Side-chain preferences of an antibody Fv against a MazG domain

A tyrosine set among methionines and leucines marks a helical site on the putative catalytic core domain of a MazG NTP pyrophosphohydrolase from Bacillales. Nearby lie a cluster of acidic residues and a loop bearing a phenylalanine. All structures and outcomes described here are computed predictions, and none is a laboratory measurement.

Target: MQRKEIRMKDTQEHYQRFQEEMGFDQFDRTSYKEHKMFLLYIHMLLTTEVAEIAEEFRHLFKQTETSIREGKDELEAFEESKKIINESLGKELADCLAYLCKLSNYFDYNLEDELYKKLNEIKEERRQT

Starting Fv: VH: QVQLQESGPGLVKPSETLSLTCTVSGFSVRVKQLHWVRQAPGKGLEWLGVIVGKDLTYYNTPFTSRLTISVDTSKNQFSLKLSSVTAADTAVYYCARSRKTRIAHWGQGTLVTVSS VL: EIVLTQSPDFQSVTPKEKVTITCRASQSVGNFLHWYQQKPDQSPKLLIKHASTLESGIPSRFSGSGSGTDFTLTINSLEAEDAATYYCQQHIQLPLTFGQGTKLEIK

Backbone model:
């Protein structure tokens, strides 16, 4: 049985076409200063989006602990709180992926290849021990 | 409810340092995109800079040598210091919060006049 | 730095008319453009995000269009409360920049 595999390369290419269709890639490519600001801005956006994930977790834990103090079973309280943040957390993760795609496309990385290369290095290191 | 409120002296002498504080409620200053924006009387909006966390700051080019934005997490506040002011720095100063640089939450603004 | 040039600087308008304000960017900003409304003695208020998406709570008579370098804010049936100054703002890169503003007054 073979299912169509959704590749990270397909996701990167889709995001790149989206950028091109919207005209997002037009800054002065001959200016070092504009390259610098572009990279620093993406880094700022990614950094704050990762922090938004942490805020979702803080909300999750605070809500769970409040419910536990009110007498609810620990695992029931946690499962209910996870459901509450489910949609917002998914959006935060998608934004992080988009910013990673933007950086990877800028440097001409294939993220899937880089990931499998790293995983292979980890496997080879463990095999030699 | 998210709220921001500017405070500080309304009058500053030329060549001195303009210092403002933004007190926030309804969120922690720790990991938000926190901005200062100003507006000279009868003029448009001018973005001054943004801080994320304690030490990630990005300043508008004309201000890189004079502007410091900082955060005090214990007081849930962030601050602006603008050194060597002139009459051209007379403006209403806004603190603000954004996400993805969409600035949806603004303070009320405070007028700072630079005059002898 | 991306310069945003608005037109007109000032417009005297009659209630119930359609009003169009333009914003031109010195280089492409894609759809990374916001519109703000500022009434006298008030802080700016976000109207439209990402060129065309209405912010929650904003009346449907407001709309935005455009991408790249040319953007339009439209008020389809002006009301007296819409007398304000309108600003565009790009957010594709730092520094963030605003247009110079368009002031609307009621005749």

Numbering is sequential along each chain. Binder residues are marked VH or VL, and unmarked residues belong to the target. Each trial is compared with the working design, the best variant up to that point.

Trial 1 makes the swap VH Q33M in CDR-H1, where glutamine lies against Met44 and hydrogen bonds to Thr48. Predicted binding is improved, and the swap is kept. Methionine gives up the hydrogen bond but touches Tyr41, Met44, Leu45 and Thr48, suggesting that a flexible nonpolar chain better suits this largely hydrophobic patch.

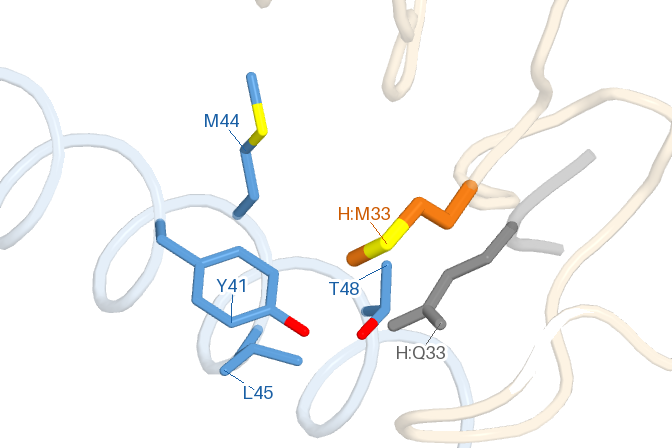
VH Q33M, with the old side chain in gray, the new in orange, and target Tyr41, Met44, Leu45 and Thr48 in blue. The close-ups each come from a single predicted structure, whose polar contacts are dashed; a bond that most other predictions lack is treated as absent in the text.

Trial 2 combines VH V52I/VL L94Y. The valine contacts Met44, Thr47 and Thr48, and the leucine Met37 and Tyr41. The variant ranks far lower. It cannot be placed reliably on the target, so crowding by either larger side chain is only a conjecture.

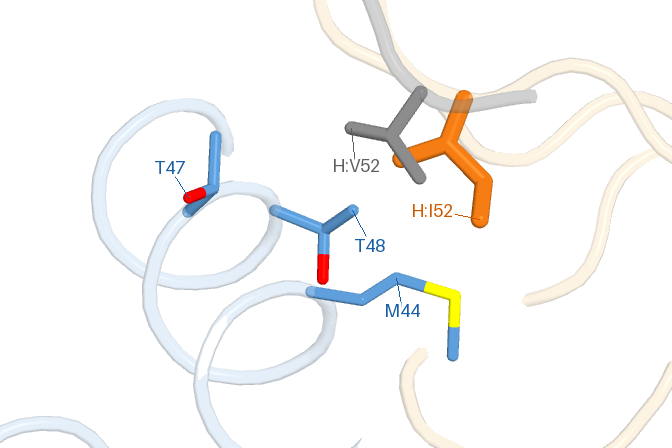
VH V52I beside target Met44, Thr47 and Thr48.

In trial 3, VH L56Q/VL I92L replaces a leucine resting on His43 and Met44 and an isoleucine against Phe24. The pair is predicted to bind better and joins the working design. The glutamine hydrogen bonds to His43 while still touching Met44, and the new leucine retains Phe24. Salt bridges also appear from VH Arg97 to Glu52 and VH Arg99 to Glu92. A polar partner for His43 may help, although neither swap is tested alone.

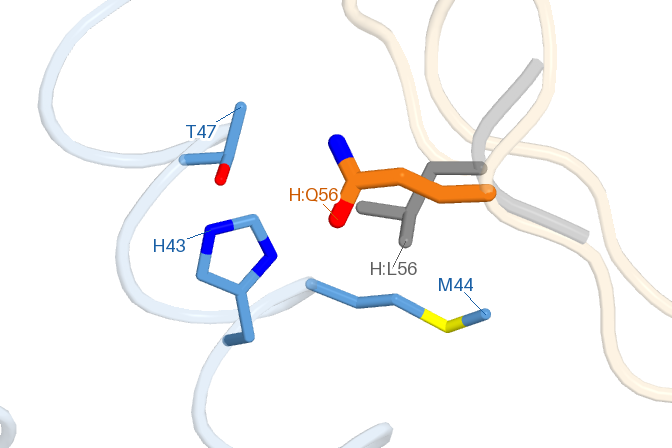
VH L56Q with target His43, Met44 and Thr47.

Trial 4 introduces VH V31D at a valine touching Thr47 and Ala51. The predicted effect is negative. Aspartate keeps only Thr47, and VL hydrogen bonds to Met22, Gln26 and Tyr41 disappear. A carboxylate is probably a poor neighbor for the methyl group of Ala51.

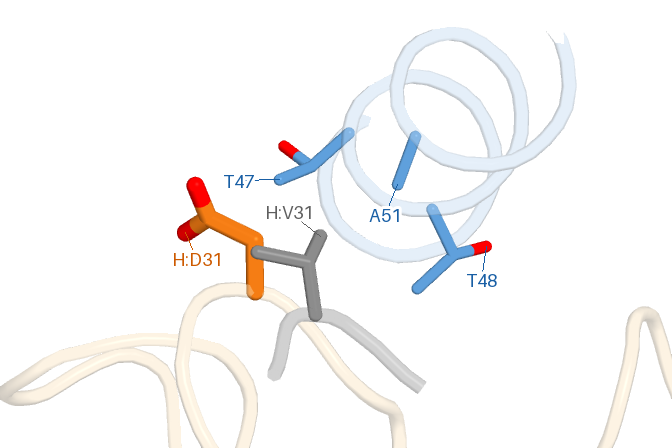
VH V31D near target Thr47, Thr48 and Ala51.

Trial 5, VH K100N/VL S28Y, alters a lysine paired with Glu49, Glu92 and Asp95 and a serine hydrogen bonded to the Met22 backbone. Predicted binding is greatly reduced. Tyrosine preserves that bond and adds packing along Met22, Gly23 and Phe24, whereas asparagine only grazes the acidic cluster. The lost charge seems the likelier cause.

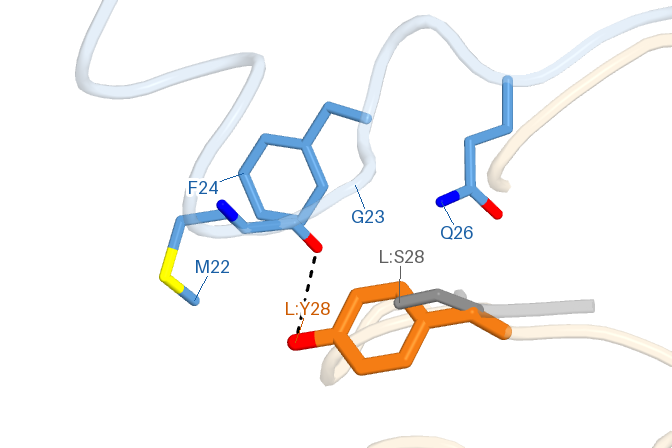
VL S28Y alongside target Met22, Gly23, Phe24 and Gln26.

Trial 6 makes VH K32Y/Y58M, where the lysine forms a salt bridge with Glu55 and the tyrosine leans on Met37. This variant is expected to be a much weaker binder. Methionine reaches Met37 and Leu40, but the new tyrosine makes little contact, and VH Arg97 parts from Glu52. The missing salt bridges may outweigh the added packing.

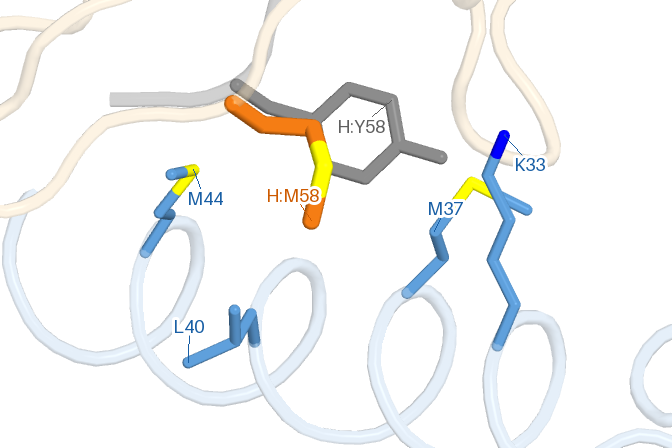
VH Y58M with target Lys33, Met37, Leu40 and Met44.

In trial 7, VH V50Y/K100Y replaces a valine on Met44 and the lysine facing Glu49, Glu92 and Asp95. It ranks far lower, and no dependable arrangement of the complex emerges. Lost charge would agree with trial 5, though bulk beside Met44 could also contribute.

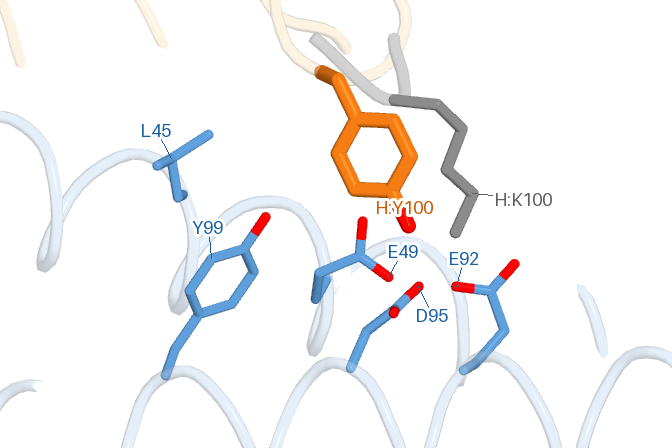
VH K100Y laid onto the working design's pose, with target Leu45, Glu49, Glu92, Asp95 and Tyr99.

Trial 8, VH K32H/VL S28P, changes the partners of Glu55 and the Met22 backbone. The variant is predicted to bind worse. Histidine, shorter than lysine and mostly neutral, merely brushes Glu55, and proline makes no lasting contact. Either lost polar interaction could be responsible.

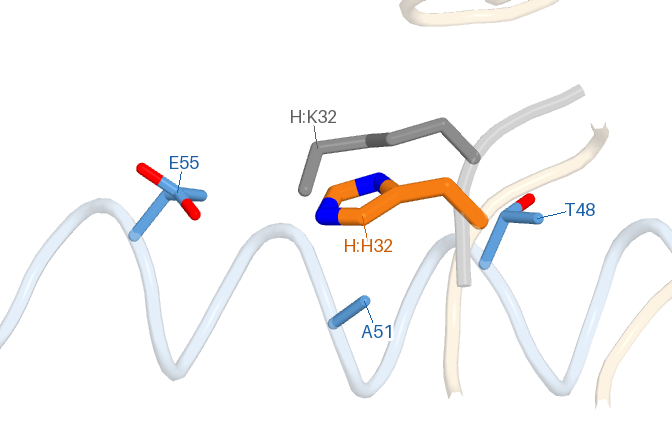
VH K32H near target Thr48, Ala51 and Glu55.

Trial 9 applies VL F32M/L92V to two residues that both touch Phe24. The result ranks higher and becomes the working design. Both replacements keep that contact, and VL Asn31 now meets Met22. Slimmer side chains may let the target loop settle closer, but their separate effects are unknown.

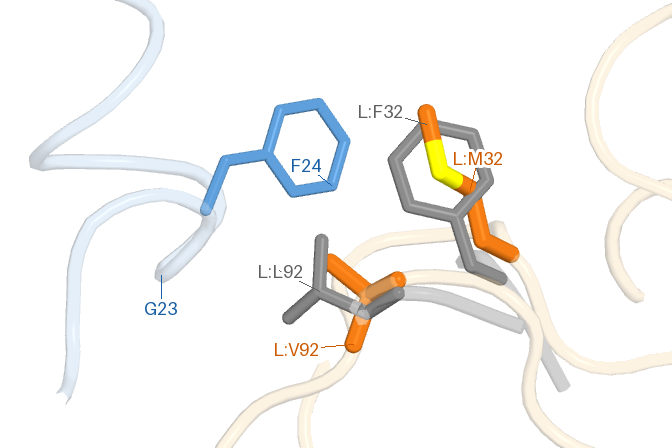
VL F32M/L92V with target Gly23 and Phe24.

Trial 10, VH A104S/VL M32V, involves an alanine without persistent target contact and the methionine on Phe24. Predicted binding is essentially unchanged, and neither swap is kept. Serine also stays clear of the target, while valine still reaches Phe24, which appears to accept various nonpolar partners.

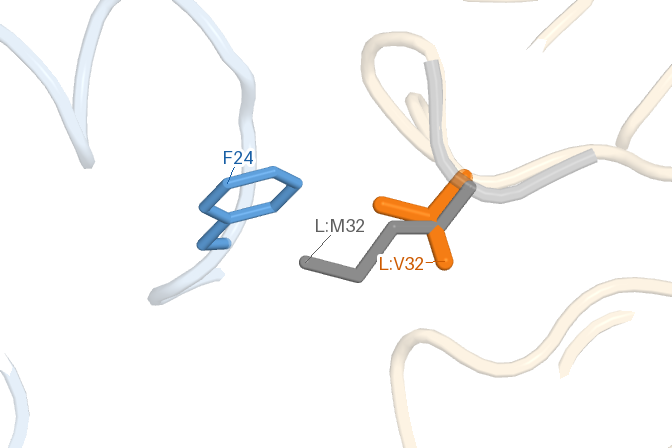
VL M32V beside target Phe24.

Trial 11 makes the single swap VL L94D at the CDR-L3 leucine spanning Met37 and Tyr41. The predicted effect is strongly negative. Aspartate touches Tyr41 but not Met37, and Tyr41 loses its packing with VH Met33 and its hydrogen bond with the VL His91 side chain. Placing a charge in this hydrophobic patch is probably costly.

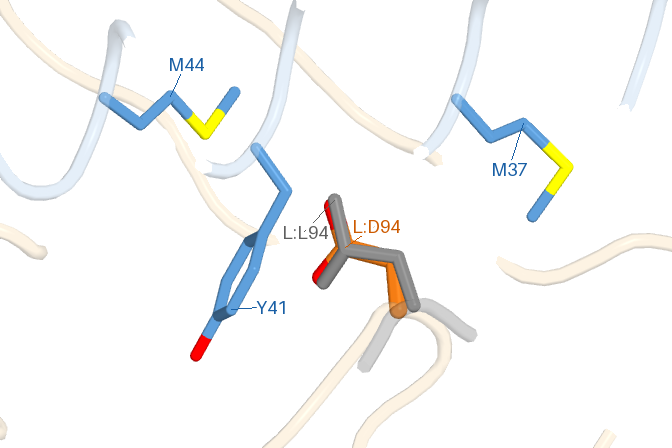
VL L94D with target Met37, Tyr41 and Met44.

In trial 12, VH Q56F/VL L94I changes that same leucine and the glutamine, which now hydrogen bonds to His43 and Thr47. The variant is predicted to bind far worse. Phenylalanine lies against Leu40 and His43 without those bonds, and isoleucine holds Tyr41 but misses Met37. Lost polarity, altered branching or both may account for the drop.

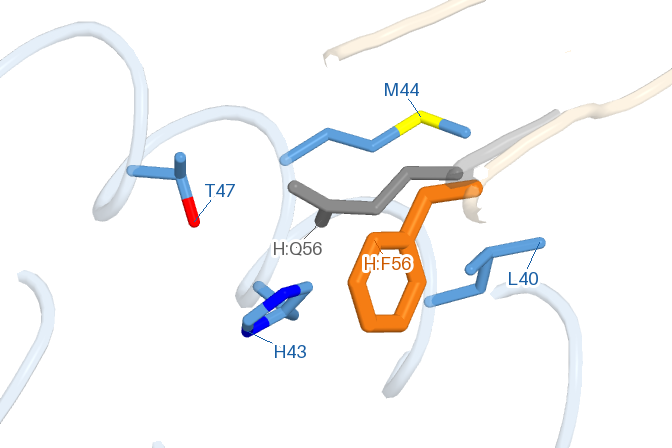
VH Q56F among target Leu40, His43, Met44 and Thr47.

Trial 13 tests VL H91F/Q93S. The histidine rests against Tyr41 and hydrogen bonds to it, while the glutamine touches Met37 and bonds to the Gln26 backbone. Predicted binding is reduced. Phenylalanine retains the packing and a backbone hydrogen bond to Tyr41, but its ring cannot supply the side-chain bond, and serine loses both glutamine contacts. The polar group at one or both positions presumably matters.

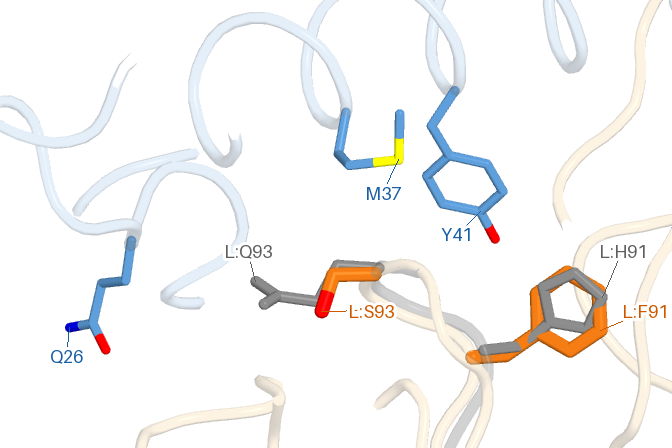
VL H91F/Q93S with target Gln26, Met37 and Tyr41.

Trial 14, VH K32N/VL L94Y, replaces the lysine paired with Glu55 and the leucine on Met37 and Tyr41. It is expected to be a much weaker binder. Its placement is too uncertain for contacts to explain why, although sharing VL L94Y with trial 2 casts suspicion on that tyrosine.

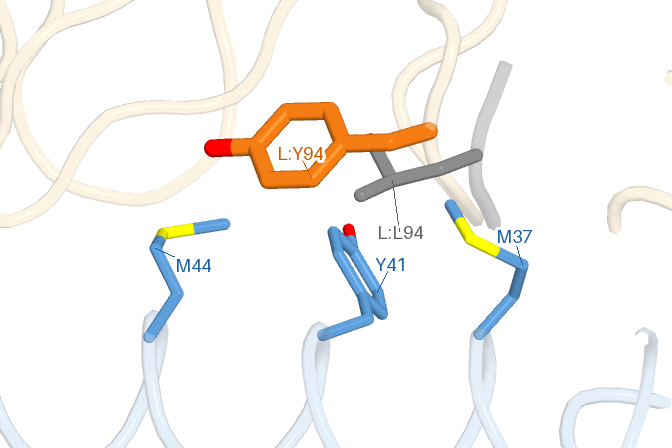
VL L94Y near target Met37, Tyr41 and Met44.

The best design overall is that of trial 9. It differs from the start by VH Q33M/L56Q and VL F32M/I92V and ranks far higher, with moderate confidence in its predicted interface.

Final Fv: VH: QVQLQESGPGLVKPSETLSLTCTVSGFSVRVKMLHWVRQAPGKGLEWLGVIVGKDQTYYNTPFTSRLTISVDTSKNQFSLKLSSVTAADTAVYYCARSRKTRIAHWGQGTLVTVSS VL: EIVLTQSPDFQSVTPKEKVTITCRASQSVGNMLHWYQQKPDQSPKLLIKHASTLESGIPSRFSGSGSGTDFTLTINSLEAEDAATYYCQQHVQLPLTFGQGTKLEIK

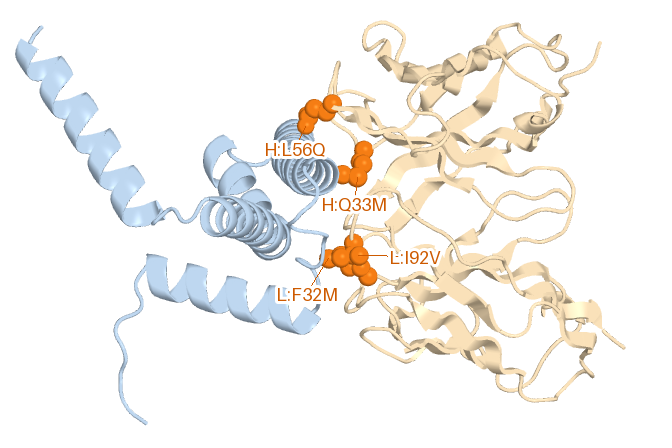
The final complex, with the target in pale blue, the binder in pale orange and side chains that differ from the start as orange spheres.

The predictions favor a nonpolar center over Met37, Tyr41, Met44 and Leu45, supplied by VH Met33 and VL Leu94 with VH Val50 and VH Val52 alongside. Around it they favor hydrogen bonding from VH Gln56, VL His91 and VL Gln93, a small hydrophobic residue at VH 31, and modest nonpolar side chains at VL 32 and VL 92 against Phe24. The acidic residues are best met by positive charge, with VH Lys100 facing Glu49, Glu92 and Asp95, VH Lys32 facing Glu55, and VH Arg97 and VH Arg99 facing Glu52. The clearest thing to avoid is aspartate at VH 31 or VL 94. Paired swaps also argue, less directly, against removing either lysine, enlarging the valines beside Met44, reshaping VL Leu94, or putting phenylalanine at VH 56 or VL 91.